Researcher: The target is large ribosomal subunit protein bL21 from Candidatus Coatesbacteria, possibly one domain of it: MKAIVEIGGTQHIVEIGQEIVINRVEVPVGDDVVCDRVLGIIEDGDKVKVGKPVIEKSKVVFEVAEHIRGPKVIAFKFKKRKDYHKKKGHRQDLTRLKVKDIKV

The starting nanobody, numbered sequentially: DVQLVESGGGLVQPGGSLRLSCAASGDIFSILLIGWYRQAPGKQRELVATIFSNGATYYADSVKGRFTISRDNAKNTVYLQMNSLRPEDTAVYYCNAILKTRSGKYGQYWGQGTLVTVSS

Computed backbone of the complex, before any changes:
């Protein structure tokens, strides 16, 4: 089961145990971040539910795994898109979150 | 491989209108949601409008009533009609989609962006 969430101003496809990186949130490492902006649920067998814009009473619980600075994870791989240069020369405070639970 | 290509950006006076297009192509089985983000200089990227596979739409409060998102499923194209434009709408506008590929994978894809400038 996967969820589509809006967190940190962007949308993510997540499943339990997956990690994402968003703009820094002021939550200590090990504490939870609850996201109630669940835009969709992708269940086994390709059963898909979408919101209007959110699915009521659904939540994704994240655990704060780490606070990091941008470009700590170096993407030295060549990308054929101009997006490769979007973040050049800028460092952002970021937070790595791990999906702890998806409540539907 | 999936590509999103934006077009329709440009320079417009306050109160004017623009229509952005985003053409989706490549290894696409179905689009769950597709829409528009924008990023002004020095600001975080923000969601502007989204259209869902069930036909539902979402608009940020700052654009509600002025912008209209629509979709042409036959062309895999989404449009953003932007009316009553204001200087604060100046940003790079990005198309974003969450979709299933023909191999069955769900993924998120971004376009390269199109610049919209609202200035006298």
């Amino acid at each position: 089961m996967k969820a589509i969430v809006e967190i940190g101003g962007t949308q993510h496809i997540v499943e339990i145990g997956q990690e994402i990186v968003i703009n820094r949130v002021e939550v200590p490492v090990g504490d939870d971040v609850v996201c109630d902006r669940v835009l969709g649920i992708i269940e086994d067998g390709d059963k898909v539910k979408v919101g209007k814009p959110v699915i009521e009473k659904s939540k994704v619980v994240f655990e704060v795994a780490e606070h990091i600075r941008g470009p700590k994870v170096i993407a030295f791989k060549f990308k054929k898109r101009k997006d490769y240069h979007k973040k050049k020369g800028h460092r952002q405070d970021l937070t790595r979150l791990k999906v702890k639970d998806i409540k539907v | 491989d999936v590509q999103l290509v934006e077009s329709g950006g440009g320079l417009v006076q306050p109160g004017g209108s623009l229509r952005l297009s985003c053409a989706a192509s490549g290894d696409i089985f179905s689009i769950l949601l597709i829409g528009w983000y924008r990023q002004a200089p020095g600001k975080q990227r923000e969601l502007v409008a989204t259209i869902f596979s069930n036909g539902a739409t979402y608009y940020a409060d700052s654009v509600k009533g002025r912008f209209t998102i629509s979709r042409d499923n036959a062309k895999n194209t989404v449009y953003l009609q932007m009316n009553s434009l204001r200087p604060e709408d100046t940003a790079v506008y990005y198309c974003n989609a969450i979709l299933k590929t023909r191999s069955g994978k769900y993924g998120q894809y971004w376009g390269q962006g199109t610049l919209v400038t609202v200035s006298s």

Modeller: All structures and outcomes here are computed, with no experimental confirmation.

Researcher: Do the nanobody substitutions Phe52 to Thr and Tyr58 to Phe, in CDR2, reduce affinity?

Modeller: No, predicted affinity stays about the same. Thr52 grazes target Gly51 and Phe58 rests against target Pro53, but the start has no reliable pose for comparison. It remains the current lead.

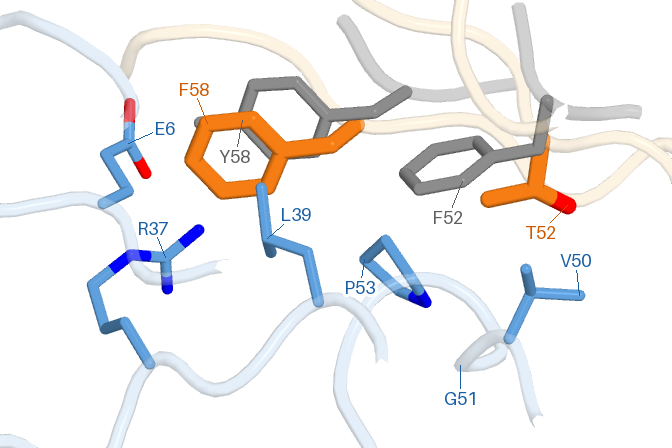
Phe52 to Thr and Tyr58 to Phe near target Gly51 and Pro53, with old side chains gray, new ones orange and target residues blue. Only one of the repeated predictions is pictured each time, with dashes for its possible hydrogen bonds; the text counts only contacts that most of the models share.

Researcher: Can I order Leu33 to Tyr in CDR1 with Tyr106 to Asn in CDR3 without losing binding?

Modeller: No, predicted binding drops. Neither this design nor the start docks convincingly, so contacts cannot explain why.

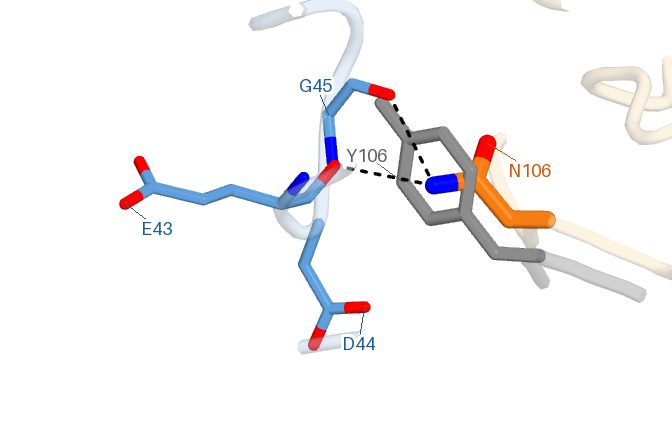
Tyr106 to Asn near target Glu43, Asp44 and Gly45, with the old binder overlaid on the new pose.

Researcher: How would Tyr58 to Gln with Gln108 to Asn, in CDR3, change the interaction?

Modeller: It should strengthen it greatly. A defined pose emerges, with Gln58 hydrogen-bonding to target Arg37 and lying against Pro53, while Asn108 brushes target Gln11 and Ile13. The credit cannot be divided, and both enter the current lead.

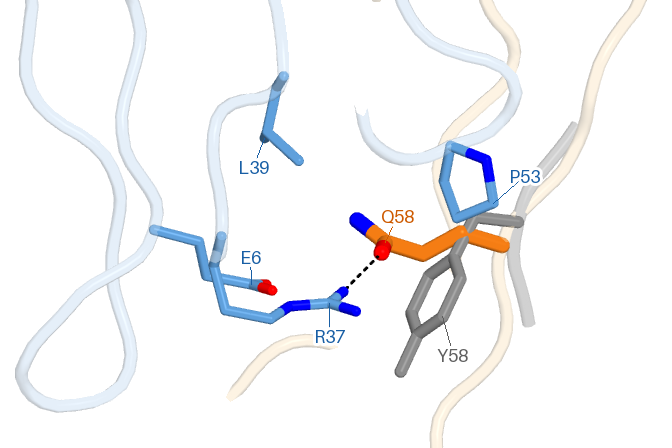
Tyr58 to Gln near target Glu6, Arg37 and Pro53.

Researcher: Does Gly35 to Thr in CDR1 reduce affinity?

Modeller: No, it raises predicted affinity sharply. Glycine made no lasting contact, whereas threonine both presses against and hydrogen-bonds to target Gln11. Binder Asn96 loses its bond to Gln11, but Thr50 gains one, Tyr37 bonds to that residue's backbone, and Gln58 bonds to target Glu6. Threonine seems to organize a polar network, and it joins the current lead.

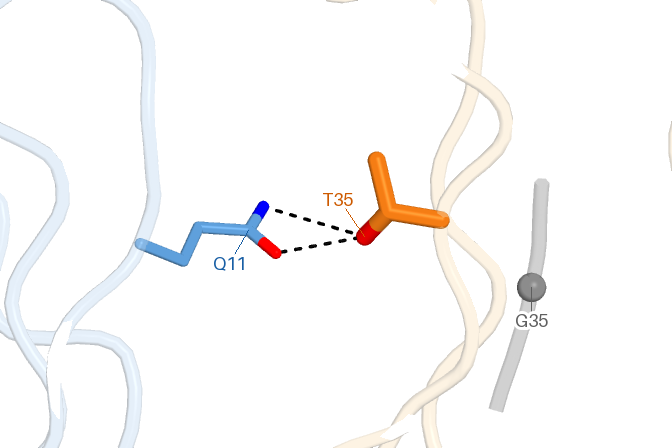
Gly35 to Thr beside target Gln11.

Researcher: Can I safely order Leu33 to Phe with Tyr106 to Phe?

Modeller: No, predicted binding falls steeply. Phe33 reaches beyond leucine's partner, target Leu39, to Ile4 and Gln11. Phe106 keeps target Ile42 and Val48 and adds Asp46. However, binder Thr35 loses its packing with target Gln11, Tyr37 loses a bond there, and Lys100 loses its salt bridge to target Asp46. The new contacts may displace better ones.

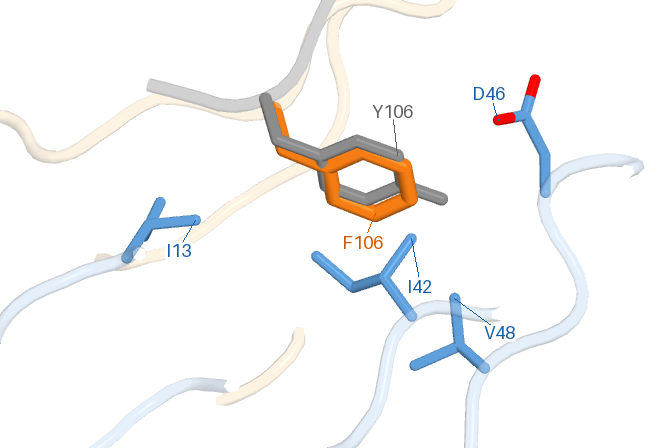
Tyr106 to Phe near target Ile42, Asp46 and Val48.

Researcher: How would Ile98 to Leu in CDR3 affect the interaction?

Modeller: It is predicted to weaken it. Isoleucine touches target Ile4 and Ile13, leucine only Ile13, and binder Tyr37 loses a bond to target Gln11. Branching close to the backbone probably fits this hydrophobic patch better.

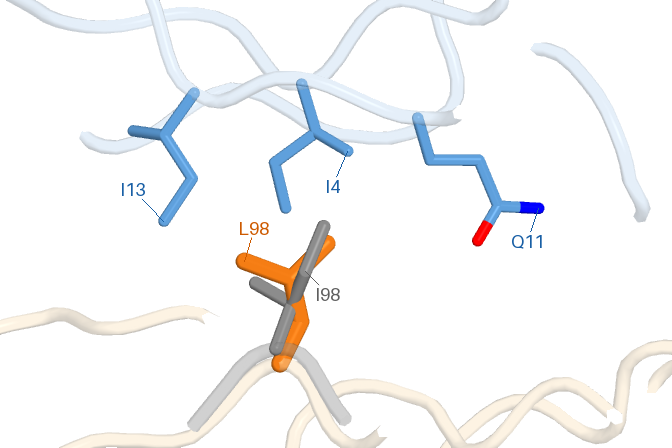
Ile98 to Leu near target Ile4, Gln11 and Ile13.

Researcher: Do Ser30 to Glu and Ile34 to Thr in CDR1 reduce affinity?

Modeller: No, predicted affinity holds. Neither position engages the target consistently, before or after. The current lead stays.

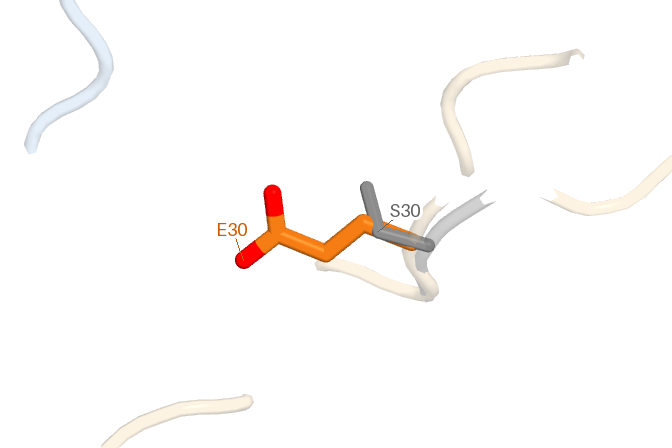
Ser30 to Glu, with no target residue close enough to draw.

Researcher: Can I order Leu32 to Pro in CDR1 with Asn54 to Tyr in CDR2 without worry?

Modeller: No, expect much weaker binding. Leu32 sat against target Val48, while Asn54 touched target Val50 and Lys52 and bonded to the Gly51 backbone. The pose now becomes uncertain. Proline may distort the loop, or tyrosine may be too bulky to make that bond.

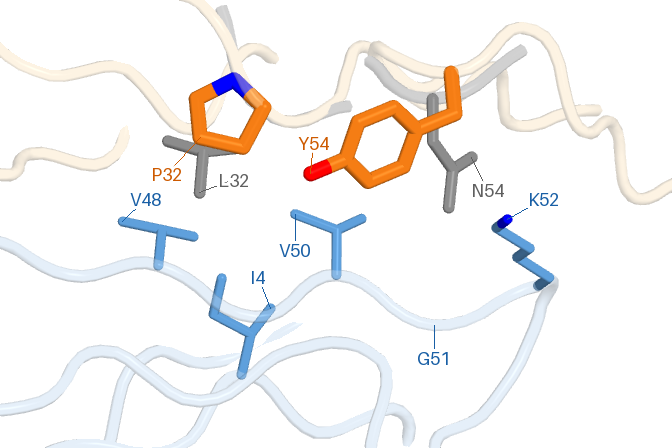
Leu32 to Pro and Asn54 to Tyr near target Val48, Val50 and Gly51.

Researcher: What would Phe52 to Tyr with Gly107 to Ser, in CDR3, do?

Modeller: It should weaken the interaction greatly. Tyr52 keeps phenylalanine's contacts with target Leu39 and Pro53, adds Val50 and Gly51, and bonds to the Pro53 backbone. Ser107, like glycine, only skims target Ile13. These contacts don't explain the loss.

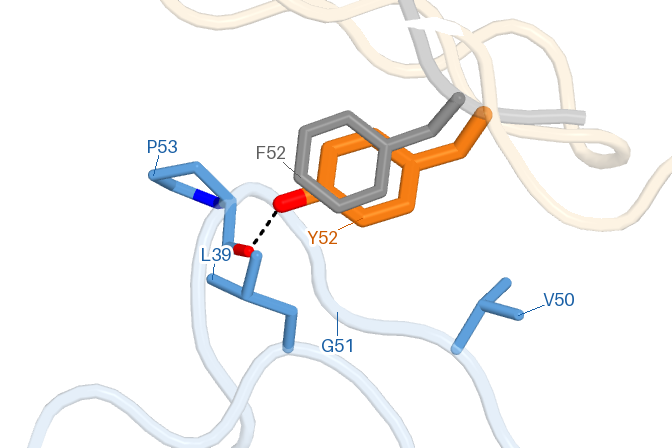
Phe52 to Tyr near target Leu39, Val50, Gly51 and Pro53.

Researcher: Do Leu33 to Val and Tyr106 to His reduce affinity?

Modeller: Yes, predicted affinity drops sharply, and no dependable pose remains. Shorter valine may fail to reach target Leu39, and more polar histidine may cover target Ile42 and Val48 poorly.

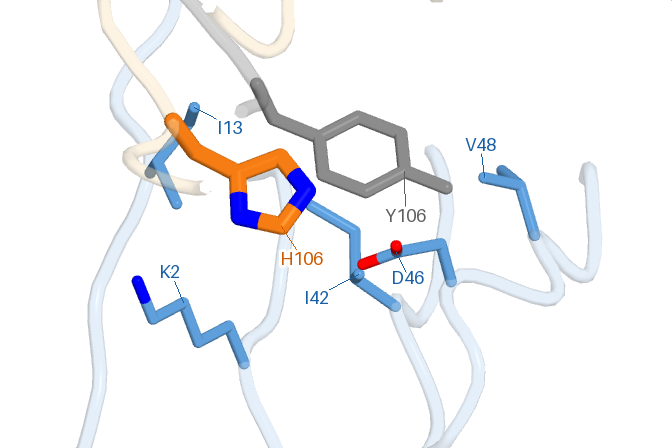
Tyr106 to His near target Ile42, Asp46 and Val48.

Researcher: Can I safely order Phe52 to Tyr with Gly107 to Asn?

Modeller: No, predicted binding is far weaker. Tyr52 again bonds to the target's Pro53 backbone, and Asn107 only brushes target Ile13. The added hydroxyl may be costly to bury, or the loop may need glycine's flexibility; these pairs cannot distinguish the two.

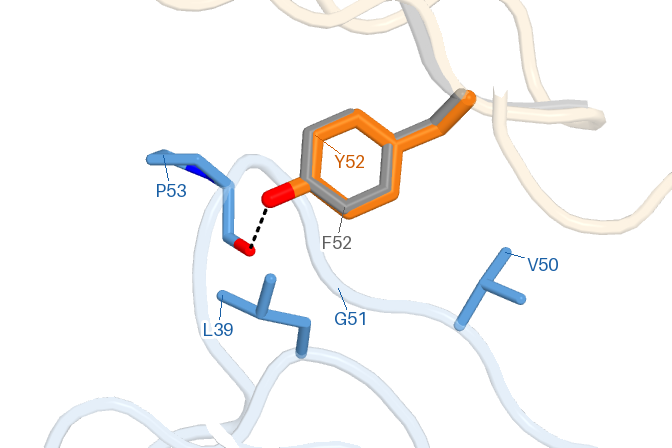
Phe52 to Tyr near target Leu39, Gly51 and Pro53.

Researcher: How would Leu32 to Phe with Thr35 to Val change things?

Modeller: It should weaken binding greatly. The pose becomes unreliable. Valine has threonine's shape but cannot hydrogen-bond to target Gln11, and phenylalanine may crowd leucine's spot at target Val48. Either could be responsible.

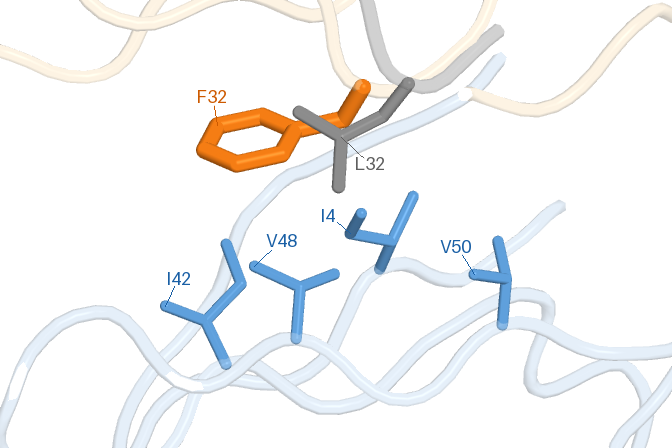
Leu32 to Phe near target Ile4, Ile42 and Val48.

Researcher: Do Phe29 to Ser in CDR1 and Asn108 to Asp reduce affinity?

Modeller: No, predicted affinity is about level, so the current lead stays. Position 29 has no stable contact either way. Asp108 gives up asparagine's bond to the target's Gln11 backbone and just grazes Ile13, suggesting that bond is dispensable.

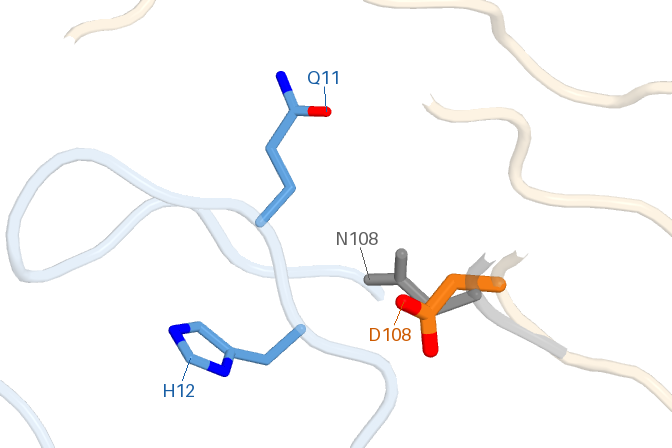
Asn108 to Asp near target Gln11 and His12.

Researcher: Can I order Thr35 to His with Ile98 to Thr without losing binding?

Modeller: No, expect a large loss. The design no longer docks clearly. Histidine may be too big beside target Gln11, and threonine offers target Ile4 and Ile13 less hydrophobic surface than isoleucine did.

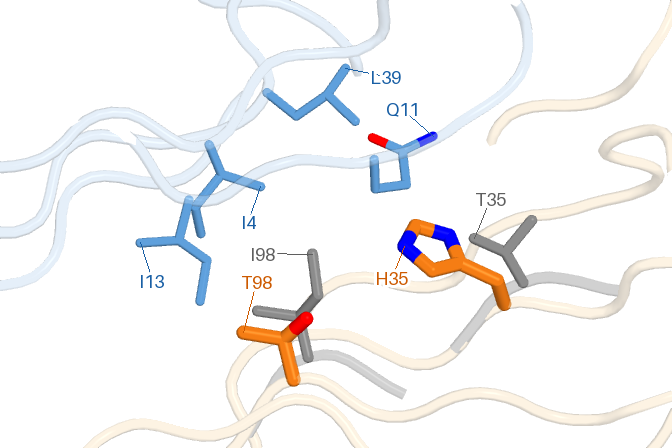
Thr35 to His and Ile98 to Thr near target Ile4, Gln11 and Ile13.

Researcher: How would Thr35 to Asn with Tyr106 to Trp alter the interaction?

Modeller: It is predicted to weaken it greatly. Asn35 bonds to target Gln11 without threonine's packing, and Trp106 keeps target Ile42 and Val48. Binder Phe52 gains target Val50, but Leu32 leaves target Val48, and Tyr37 and Thr50 lose bonds to target Gln11. One preserved bond apparently cannot sustain that network.

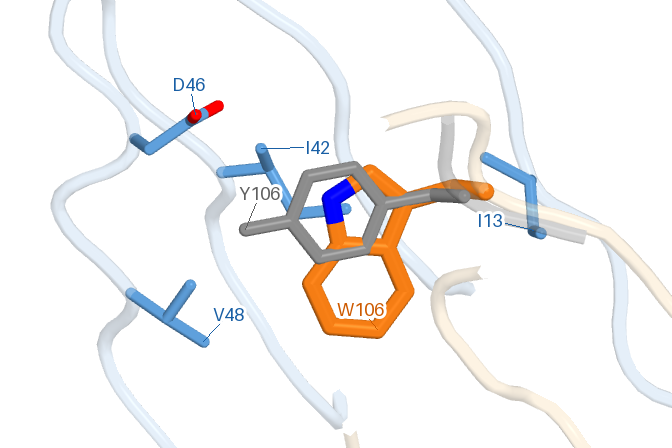
Tyr106 to Trp near target Ile42, Asp46 and Val48.

Researcher: Does Thr35 to Asp reduce affinity?

Modeller: Yes, predicted affinity falls steeply. Threonine's fit against target Gln11 gives way to an uncertain pose. This lone substitution suggests that a charge is poorly tolerated here.

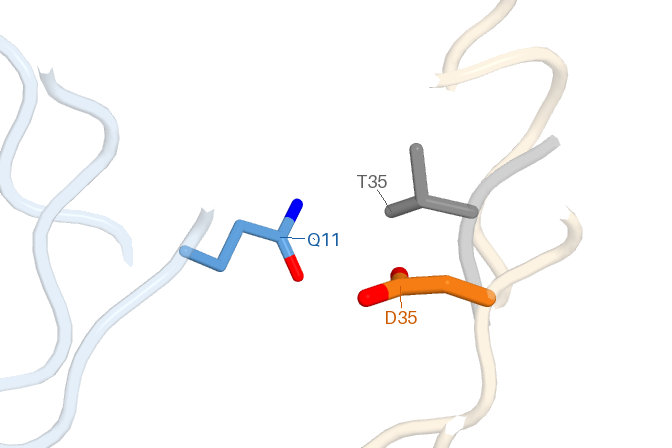
Thr35 to Asp beside target Gln11.

Researcher: Can I safely order Lys100 to Arg in CDR3?

Modeller: Yes, predicted binding holds steady. Arginine lies against target Asp46 without lysine's salt bridge, so that exact pairing seems optional. The current lead keeps lysine.

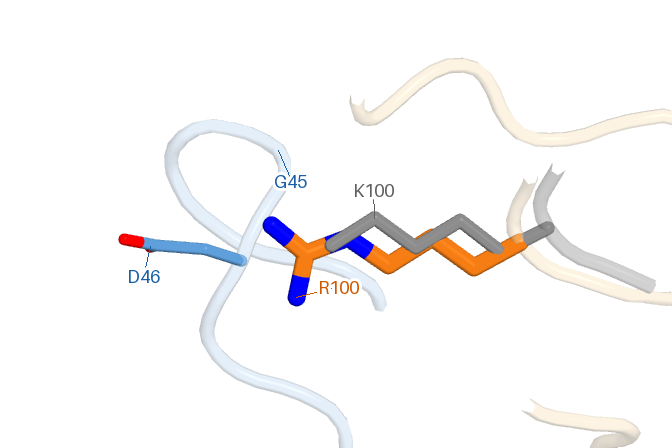
Lys100 to Arg near target Gly45 and Asp46.

Researcher: What would Tyr106 to Ser with Gly107 to Tyr do?

Modeller: It should weaken binding greatly. Ser106 loses target Val48 and only skims Ile13 and Ile42, while Tyr107 hardly reaches Ile13. Binder Leu33 gains target Ile4, but Tyr37 loses a bond to target Gln11. Moving the ring one position apparently cannot replace its packing.

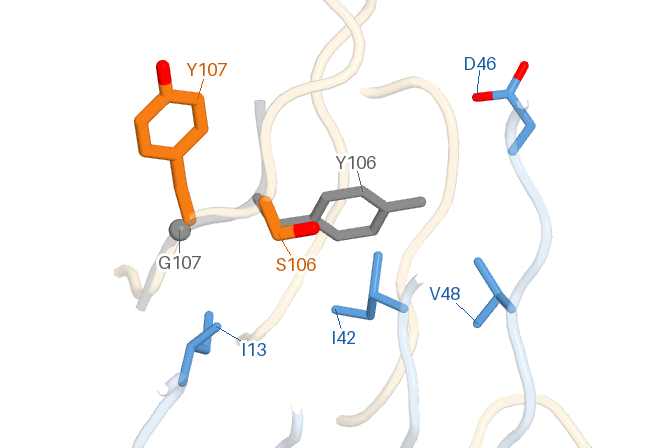
Tyr106 to Ser and Gly107 to Tyr near target Ile13, Ile42 and Val48.

Researcher: Do Phe52 to Leu and Asn96 to Thr, in CDR3, reduce affinity?

Modeller: No, they raise predicted affinity. Leu52 keeps target Pro53 and trades Leu39 for Val50 and Gly51. Thr96 drops asparagine's faint contact with target Gln11. Binder Leu32 gains target Ile4 and Leu47 gains target Gln11, though Tyr37 loses a bond there. Smaller side chains may allow closer seating, but neither substitution is isolated. Both enter the current lead.

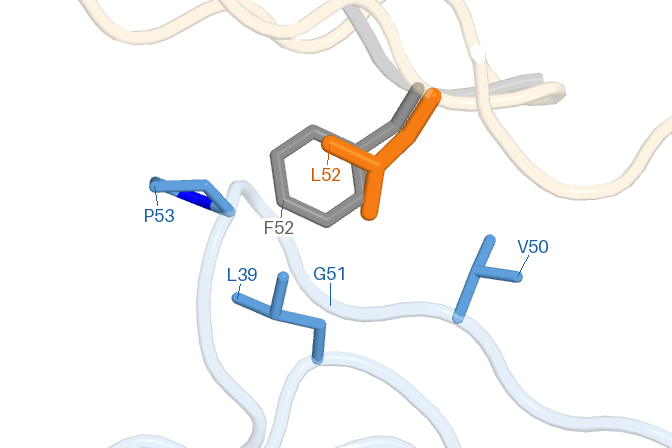
Phe52 to Leu near target Leu39, Val50, Gly51 and Pro53.

Researcher: Which design is best overall?

Modeller: That one, carrying Thr35, Leu52, Gln58, Thr96 and Asn108. It is predicted to bind far better than the start, with a confidently modelled interface: DVQLVESGGGLVQPGGSLRLSCAASGDIFSILLITWYRQAPGKQRELVATILSNGATQYADSVKGRFTISRDNAKNTVYLQMNSLRPEDTAVYYCTAILKTRSGKYGNYWGQGTLVTVSS

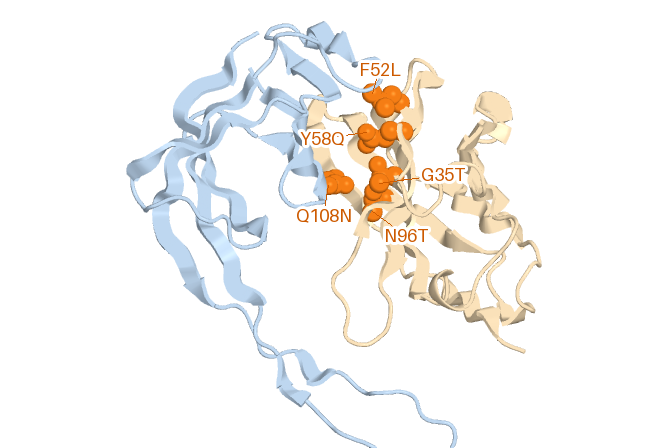
The whole final complex, with the target pale blue, the binder pale orange and side chains differing from the start as orange spheres.

Researcher: What does this target want from a binder?

Modeller: The predictions favor a polar network around target Gln11, with small, neutral Thr35 bonding and packing, Thr50 bonding, and Tyr37 reaching its backbone. They also favor Gln58 bonding to target Glu6 and Arg37.

Around this, they favor fitted hydrophobic side chains: Leu32 at target Ile4 and Val48, Leu33 at target Leu39, Ile98 at target Ile4 and Ile13, and Tyr106 at target Ile42 and Val48. Leu52 and Asn54 cover the target's Val50 to Pro53 stretch. Binder positions 29, 30, 34, 100 and 108 tolerate the substitutions tried.

The clearest things to avoid are Asp35 and Leu98. Designs with Tyr52, or replacing Leu32, Leu33, Asn54, Tyr106 or Gly107, also fare poorly, though only in pairs. Extra contacts alone do not ensure better predicted binding, particularly when they come at the expense of the network around target Gln11.